Interviewer: The target is an acyl-CoA dehydrogenase/oxidase C-terminal domain-containing protein from Nocardioides, with this sequence: MEFILTEEQQAFADSLDRLLVTSDTPAVNRAAAGGDSTAADTLWARLEQQGVGDPDLGPVEVAAVFEVLGRHAVPVPSAHFDATDLGVLANAAYLLGAGERLLADSVTYVKQRRQFGREIGSYQAIKHQLADVRIALDFARPLVFGAACAPGEQAVSAAKVGAYDAAYRASRAALQVHGAIGYTLECDISIWMQRVLDLKHLGGSPQWHRERILASLLARRNPTSATPKPDTRHAETRIPS

The starting design is a 71-residue minibinder: MRRRYRRAGREAARIFIERGADEDVIKEILKQSLRRQRDFLRENELSEEFRESVIEFEEFMETVIEEFGNR

A model of the two together, with the target as the first chain:
Amino acid sequence: MEFILTEEQQAFADSLDRLLVTSDTPAVNRAAAGGDSTAADTLWARLEQQGVGDPDLGPVEVAAVFEVLGRHAVPVPSAHFDATDLGVLANAAYLLGAGERLLADSVTYVKQRRQFGREIGSYQAIKHQLADVRIALDFARPLVFGAACAPGEQAVSAAKVGAYDAAYRASRAALQVHGAIGYTLECDISIWMQRVLDLKHLGGSPQWHRERILASLLARRNPTSATPKPDTRHAETRIPS
Amino acid sequence: MRRRYRRAGREAARIFIERGADEDVIKEILKQSLRRQRDFLRENELSEEFRESVIEFEEFMETVIEEFGNR
């Protein structure tokens, strides 16, 4: 988040993060899973009072906010993840945040488990999986925040595809690291894993978005552009704007 | 070198430029992503094993920056 946001936007994101650290969102999610959504509804109303979900938020604010919501597995009403460019962007940012949290918790767990004398080979395979997740998240982040700066169908579709791929890899690695306990409601990572699954098809599946990107690329390939034109990318090394 | 990542970088840059993205913002996002990759790999003693993955990201980043410079 470190260089895309104004001071005010960063302060807003930081304020939400601090609020959510003290909100016990795992307990909120567990209660909702058990059929009691009172705490989830109360939390969402509090967030709305802070400006979260305001239709007047710009794309950069949406990306910053929804990444924070994803890091905390906030049970966001699904209407915010529609097929509009802003809904797809919010989805991708949430997935990015969830993926970051899954990776962070997996790293913490692996360090704790090392005290128990795990085999070196098994430990190395786990580190390779976590490194793959780190790399996937690092490819996804510029897609998400680039789309926030410059919204459009291709940009938000690329962000969703990249963010889902990274979050899916993070979920798979978290499951491998935590084993069968990762599927229980008593394990916090299952909350983030479930959110990744819940968001997969909201606002269009990853496959639908890949197809939309491809269709856009094919539409740009105009046969008449095969005629030679002056190279507008001449040796200018300075950025015009 | 890997032509696929250079083409991916050009396409991403064109999307960002066409929509008016700030080059300095995009550059900083990419630099921070690269730093996170390197720090993570170093802390886990995987820098050599993932050298090609880091090179691929560097090529992606350089291509995006070059497209802004050619705008």
């Amino acid at each position: 988040m470190e260089f895309i946001l104004t001071e005010e936007q960063q302060a807003f994101a930081d304020s939400l993060d601090r609020l959510l650290v003290t909100s016990d969102t795992p307990a909120v999610n567990r209660a909702a899973a058990g059929g009691d959504s009172t705490a989830a509804d109360t939390l969402w109303a509090r967030l709305e009072q802070q400006g979260v979900g305001d239709p007047d938020l710009g794309p950069v604010e949406v990306a910053a906010v929804f990444e924070v919501l994803g890091r905390h597995a906030v049970p966001v009403p699904s209407a915010h993840f529609d097929a509009t460019d802003l809904g797809v962007l919010a989805n991708a940012a949430y997935l990015l945040g969830a993926g970051e949290r899954l990776l962070a918790d997996s790293v913490t767990y692996v360090k704790q488990r090392r005290q128990f004398g795990r085999e070196i080979g098994s430990y190395q395979a786990i580190k390779h999986q976590l490194a793959d997740v780190r790399i996937a998240l690092d490819f996804a982040r510029p897609l998400v925040f680039g789309a926030a700066c410059a919204p459009g169908e291709q940009a938000v579709s690329a962000a969703k595809v990249g963010a889902y791929d990274a979050a899916y890899r993070a979920s798979r690695a978290a499951l491998q690291v935590h084993g069968a306990i990762g599927y229980t409601l008593e394990c916090d990572i299952s909350i983030w894993m479930q959110r990744v699954l819940d968001l997969k098809h909201l606002g269009g599946s990853p496959q639908w978005h890949r197809e939309r990107i491809l269709a856009s690329l094919l539409a740009r390939r105009n046969p008449t552009s095969a005629t030679p034109k002056p190279d507008t990318r001449h040796a200018e090394t300075r950025i015009p704007s | 070198m890997r032509r696929r990542y250079r083409r991916a970088g050009r396409e991403a840059a064109r999307i960002f430029i066409e929509r008016g993205a700030d080059e300095d913002v995009i550059k900083e996002i990419l630099k921070q992503s690269l730093r996170r990759q390197r720090d993570f790999l170093r802390e886990n003693e995987l820098s050599e094993e993932f050298r090609e993955s880091v090179i691929e990201f560097e090529e992606f980043m350089e291509t995006v920056i070059e497209e802004f410079g050619n705008r």

Where does it sit?

Designer: Along a mostly helical surface of the target. Binder helix 1 lies by target G146 to A155, helix 2 runs from F145 past D138 to K127, and helix 3 meets H128 through F139. All structures and binding outcomes here are computed, not measured.

Interviewer: True or false: F16S/R19F would boost the binder's predicted affinity.

Designer: False; it falls sharply, and the model cannot place the binder reliably. In helix 1, F16 originally covers target G146, while R19 rests on the A150 to G152 loop. Serine may leave that glycine's surface uncovered, but either mutation could be responsible.

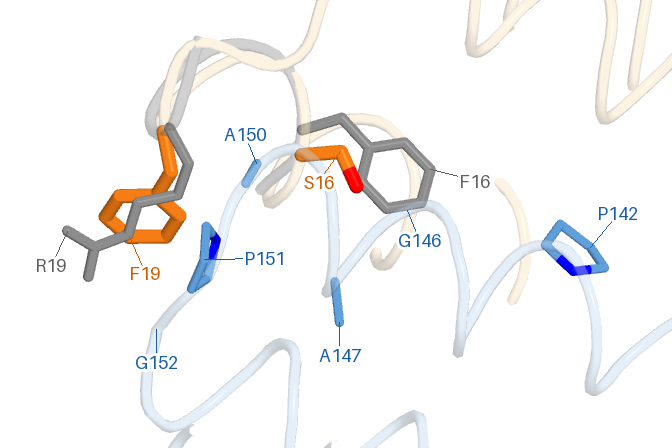
F16S/R19F laid onto the earlier pose near target G146 and A150 to G152, with old side chains gray, new ones orange and target residues blue. Throughout, dashed lines are the polar contacts of just the one model drawn; a bond that most other predictions lack is treated as absent in the text.

Interviewer: How does G20Y/F57T change predicted binding?

Designer: It erodes it severely, leaving the pose uncertain. The binder's loop residue G20 only grazes target A150, and F57 in helix 3 lies against target D138 and F139. Tyrosine could strain the turn, and threonine gives up an aromatic contact.

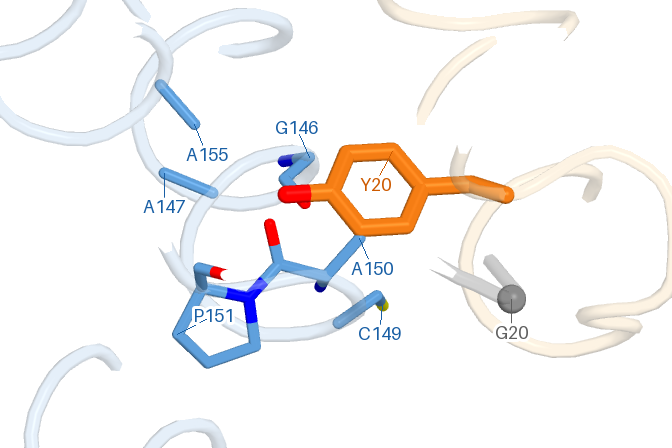
G20Y laid onto the earlier pose near target C149, A150 and P151.

Interviewer: Does the R19Q/Q37Y variant hold on more tightly?

Designer: Seemingly not; its predicted grip loosens. Q19 shifts from target A150 and P151 toward Q154 and A155. In helix 2, Y37 touches target R134 and I135 but loses Q37's contacts with D138, including a backbone hydrogen bond. Either displacement might hurt, so the start remains the best design so far.

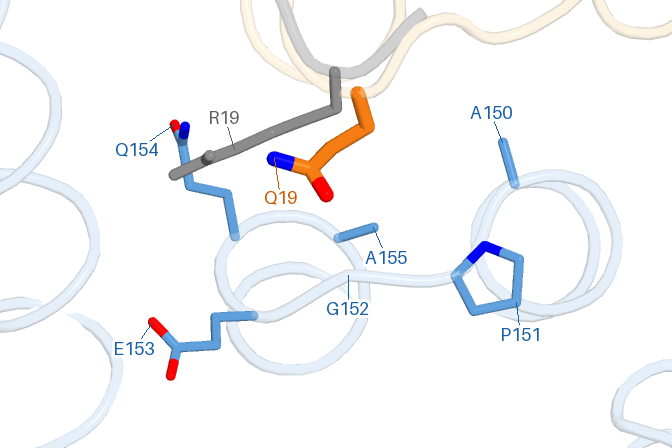
R19Q near target A150 to A155, with the old binder laid onto the new pose.

Interviewer: True or false: E28I/Q32L would raise predicted affinity.

Designer: False; it drops steeply, with no dependable pose. These helix 2 residues originally just brush target F3 and E2, so their contacts don't explain the loss.

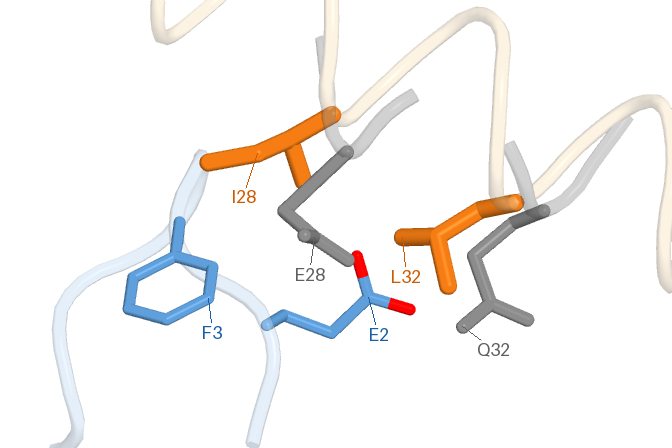
E28I/Q32L beside target E2 and F3.

Interviewer: What does Q32K/F60K do to modelled binding?

Designer: It weakens it greatly, and the placement is again unclear. Lysine at 32 might suit target E2, but F60 in helix 3 originally packs against target F139. Trading that ring for a charge is a plausible cause, though not an isolated one.

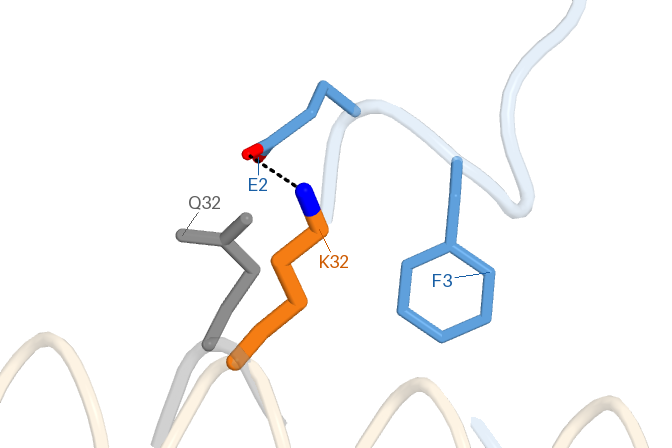
Q32K beside target E2 and F3.

Interviewer: Does E28L/F50S hold on more tightly?

Designer: Seemingly not; its predicted grip is far looser, with no trustworthy pose. E28 hardly meets the target, whereas F50 in helix 3 spans target H128, A131 and I135. Serine is probably too short to cover them, although replacing E28 could also contribute.

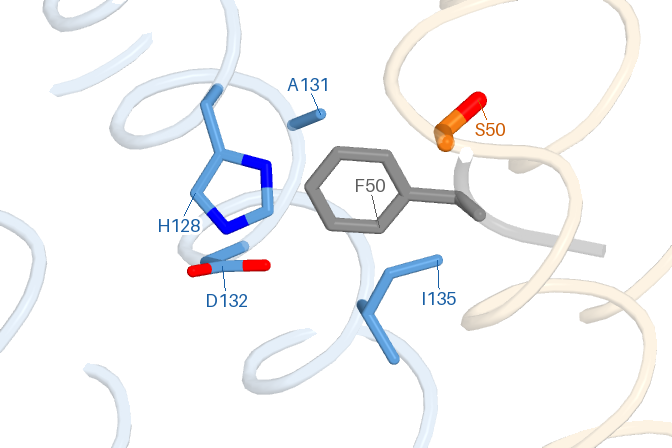
F50S near target H128, A131, D132 and I135.

Interviewer: True or false: R19N would boost predicted affinity.

Designer: True, it goes up, making this the best design so far. N19 keeps the contact with target A150 but lets go of P151 and G152, while binder R14 gains target L217. A short polar side chain may fit beside this loop more easily than a long one.

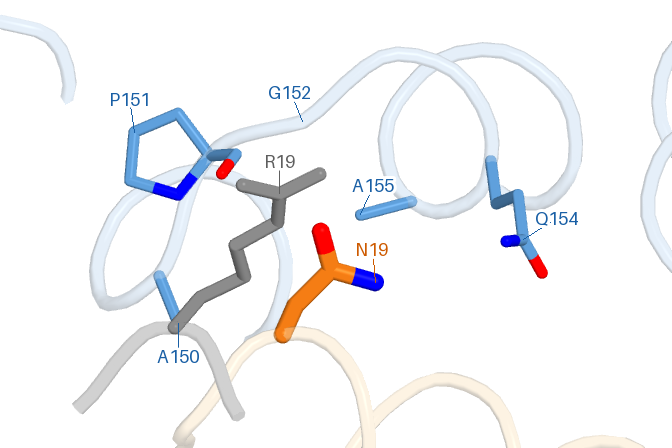
R19N beside target A150, P151 and G152.

Interviewer: With N19 carried forward, how does I29L/F57H change predicted binding?

Designer: It erodes it. In helix 2, L29 keeps target F145 but trades I4 and P142 for F3. H57 keeps target D138 but loses F139. Both give up nonpolar packing at the middle of the site, which may explain the decline.

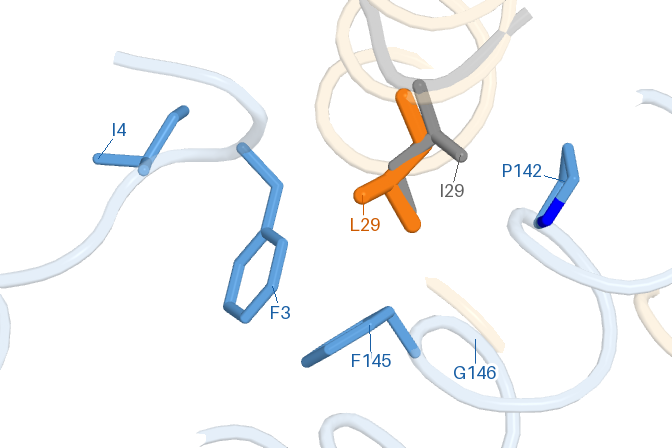
I29L among target F3, I4, P142 and F145.

Interviewer: Does the A12F variant hold on more tightly?

Designer: Seemingly yes, by the prediction, and it is kept. A12 in helix 1 scarcely reaches target L143, while F12 packs against both P142 and L143, apparently filling a hydrophobic gap. Binder F16 also gains target A147 and A155, and N19 hydrogen-bonds to the A150 backbone.

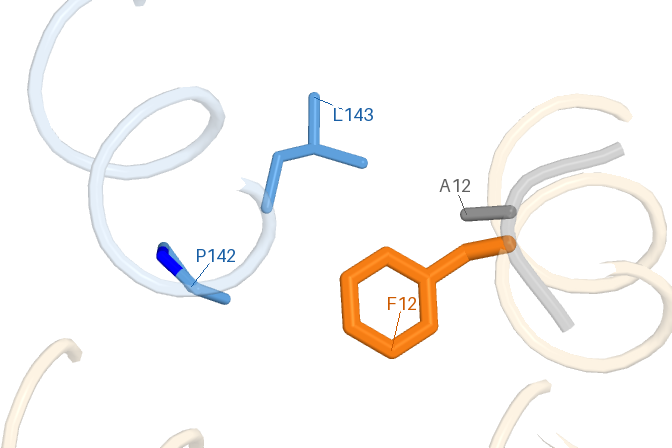
A12F beside target P142 and L143.

Interviewer: True or false: R4E/Q37M would increase predicted affinity.

Designer: True, and both join the best design so far. Position 4 in helix 1 has no lasting target contact either way. Q37 hydrogen-bonds to target D138; M37 still meets D138, with a backbone hydrogen bond, and adds packing on I135. Flexible, nonpolar methionine may suit that spot, but the charge reversal at 4 could also matter.

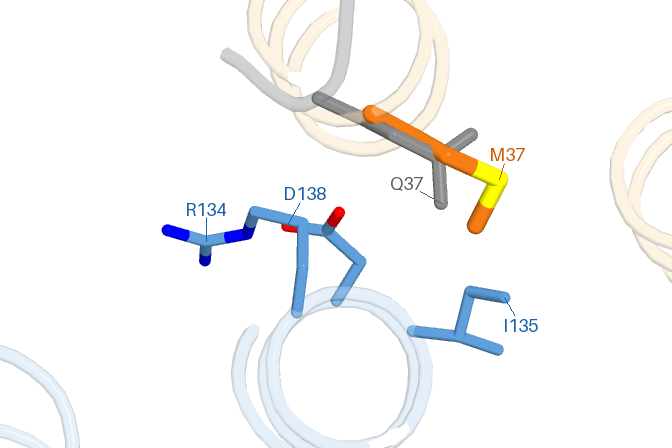
Q37M near target R134, I135 and D138.

Interviewer: How does E18I affect modelled binding?

Designer: It weakens it. E18 in helix 1 forms a salt bridge with target R220. Isoleucine still touches that arginine but cannot pair with its charge, the likely cost. Binder N19 also loses a hydrogen bond to the target's P151 backbone. E18 stays.

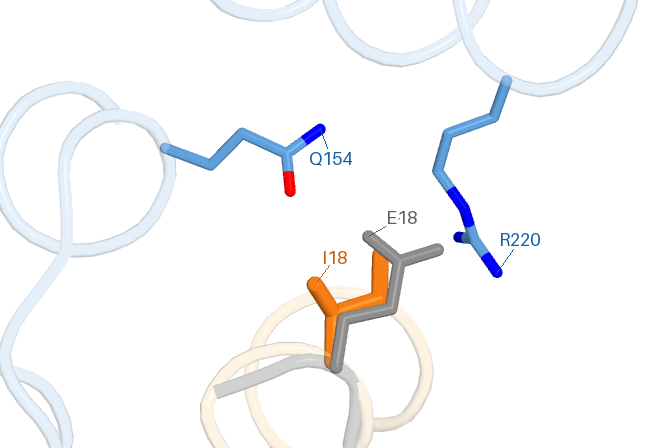
E18I near target Q154 and R220.

Interviewer: Does Q32N/F50K hold on more tightly?

Designer: Seemingly yes; predicted binding improves, and both are carried forward. Q32 only skims target I4, while N32 rests against F3. K50 gives up target I135 but keeps H128 and A131 and adds a salt bridge to D132. Lysine's carbon chain can pack while its tip pairs with the acid, though this design alone cannot divide the credit.

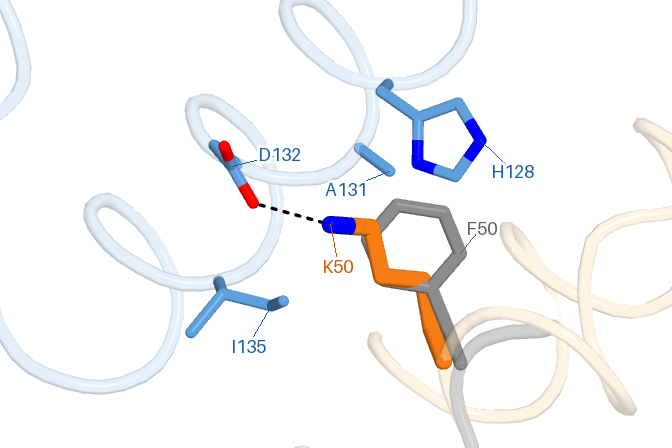
F50K near target H128, A131, D132 and I135.

Interviewer: True or false: I15V/R71S would boost predicted affinity.

Designer: False; it falls a long way. V15 in helix 1 touches target Q154 and A155 just as I15 does, and terminal position 71 makes no steady contact before or after. However, binder R14 loses target Q154, L217 and R220. The shorter valine may reseat helix 1, but the cause is uncertain.

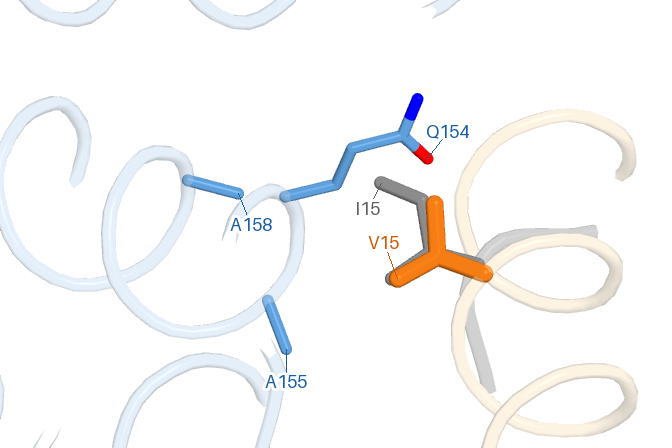
I15V near target Q154, A155 and A158.

Interviewer: What does I26M/N44M do to predicted binding?

Designer: It leaves it about as is. In helix 2, M26 packs on target G146, which I26 only grazes. M44 swaps N44's hydrogen bond with target K111 for packing and a backbone hydrogen bond at K127, while binder E43 pairs with K111. Gains and losses may cancel, and neither mutation is kept.

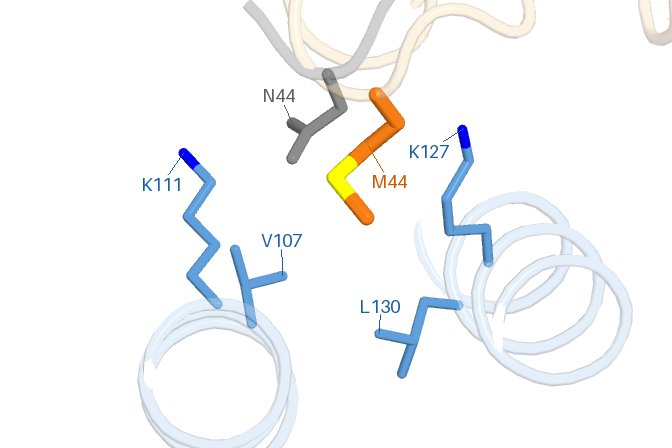
N44M near target V107, K111, K127 and L130.

Interviewer: Does the K50F variant hold on more tightly?

Designer: Seemingly not; its predicted grip loosens. Phenylalanine keeps target H128 and A131 and regains I135, but forfeits the salt bridge to D132. N32 is still present, so this isolates position 50: lysine is favored, probably because the charge pair is worth more than the extra packing.

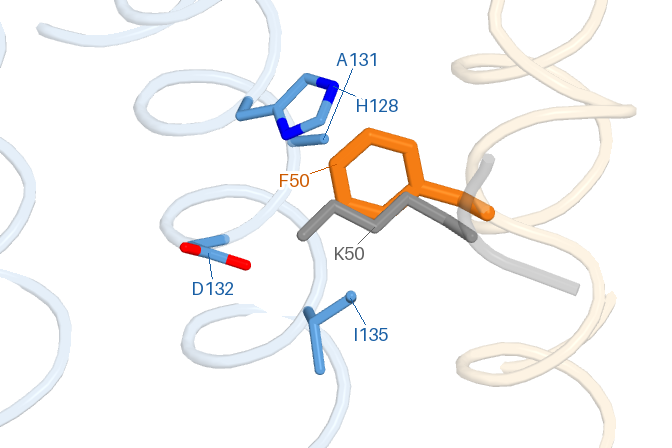
K50F near target H128, A131, D132 and I135.

Interviewer: Which design is best overall?

Designer: The one carrying R4E/A12F/R19N/Q32N/Q37M/F50K, with a confidently modelled interface and predicted binding far better than the start: MRREYRRAGREFARIFIENGADEDVIKEILKNSLRRMRDFLRENELSEEKRESVIEFEEFMETVIEEFGNR

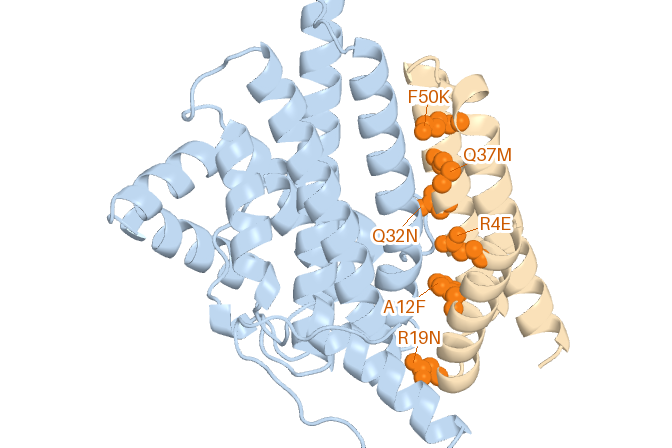
The final complex, with the target pale blue, the binder pale orange and the side chains that differ from the start as orange spheres.

Interviewer: What does this target want from a binder?

Designer: The predictions favor a nonpolar center with well-matched polar edges. In the center, binder F12 covers target P142 and L143, F16 covers G146, I29 meets P142 and F145, M37 meets I135, and F57 and F60 flank F139. I15 rests on target A155, and F40, never varied, spans L103, V107 and L130.

At the edges, they favor a short polar N19 by the backbone of target A150 and P151, an acidic E18 opposite R220, and a long basic K50 reaching D132.

They argue against removing those salt bridges or adding hydrophobic side chains merely because the target is nearby. Designs that shrink binder I15 or F16, or make F57 or F60 polar, also fare worse, though each includes a second mutation that may share the blame.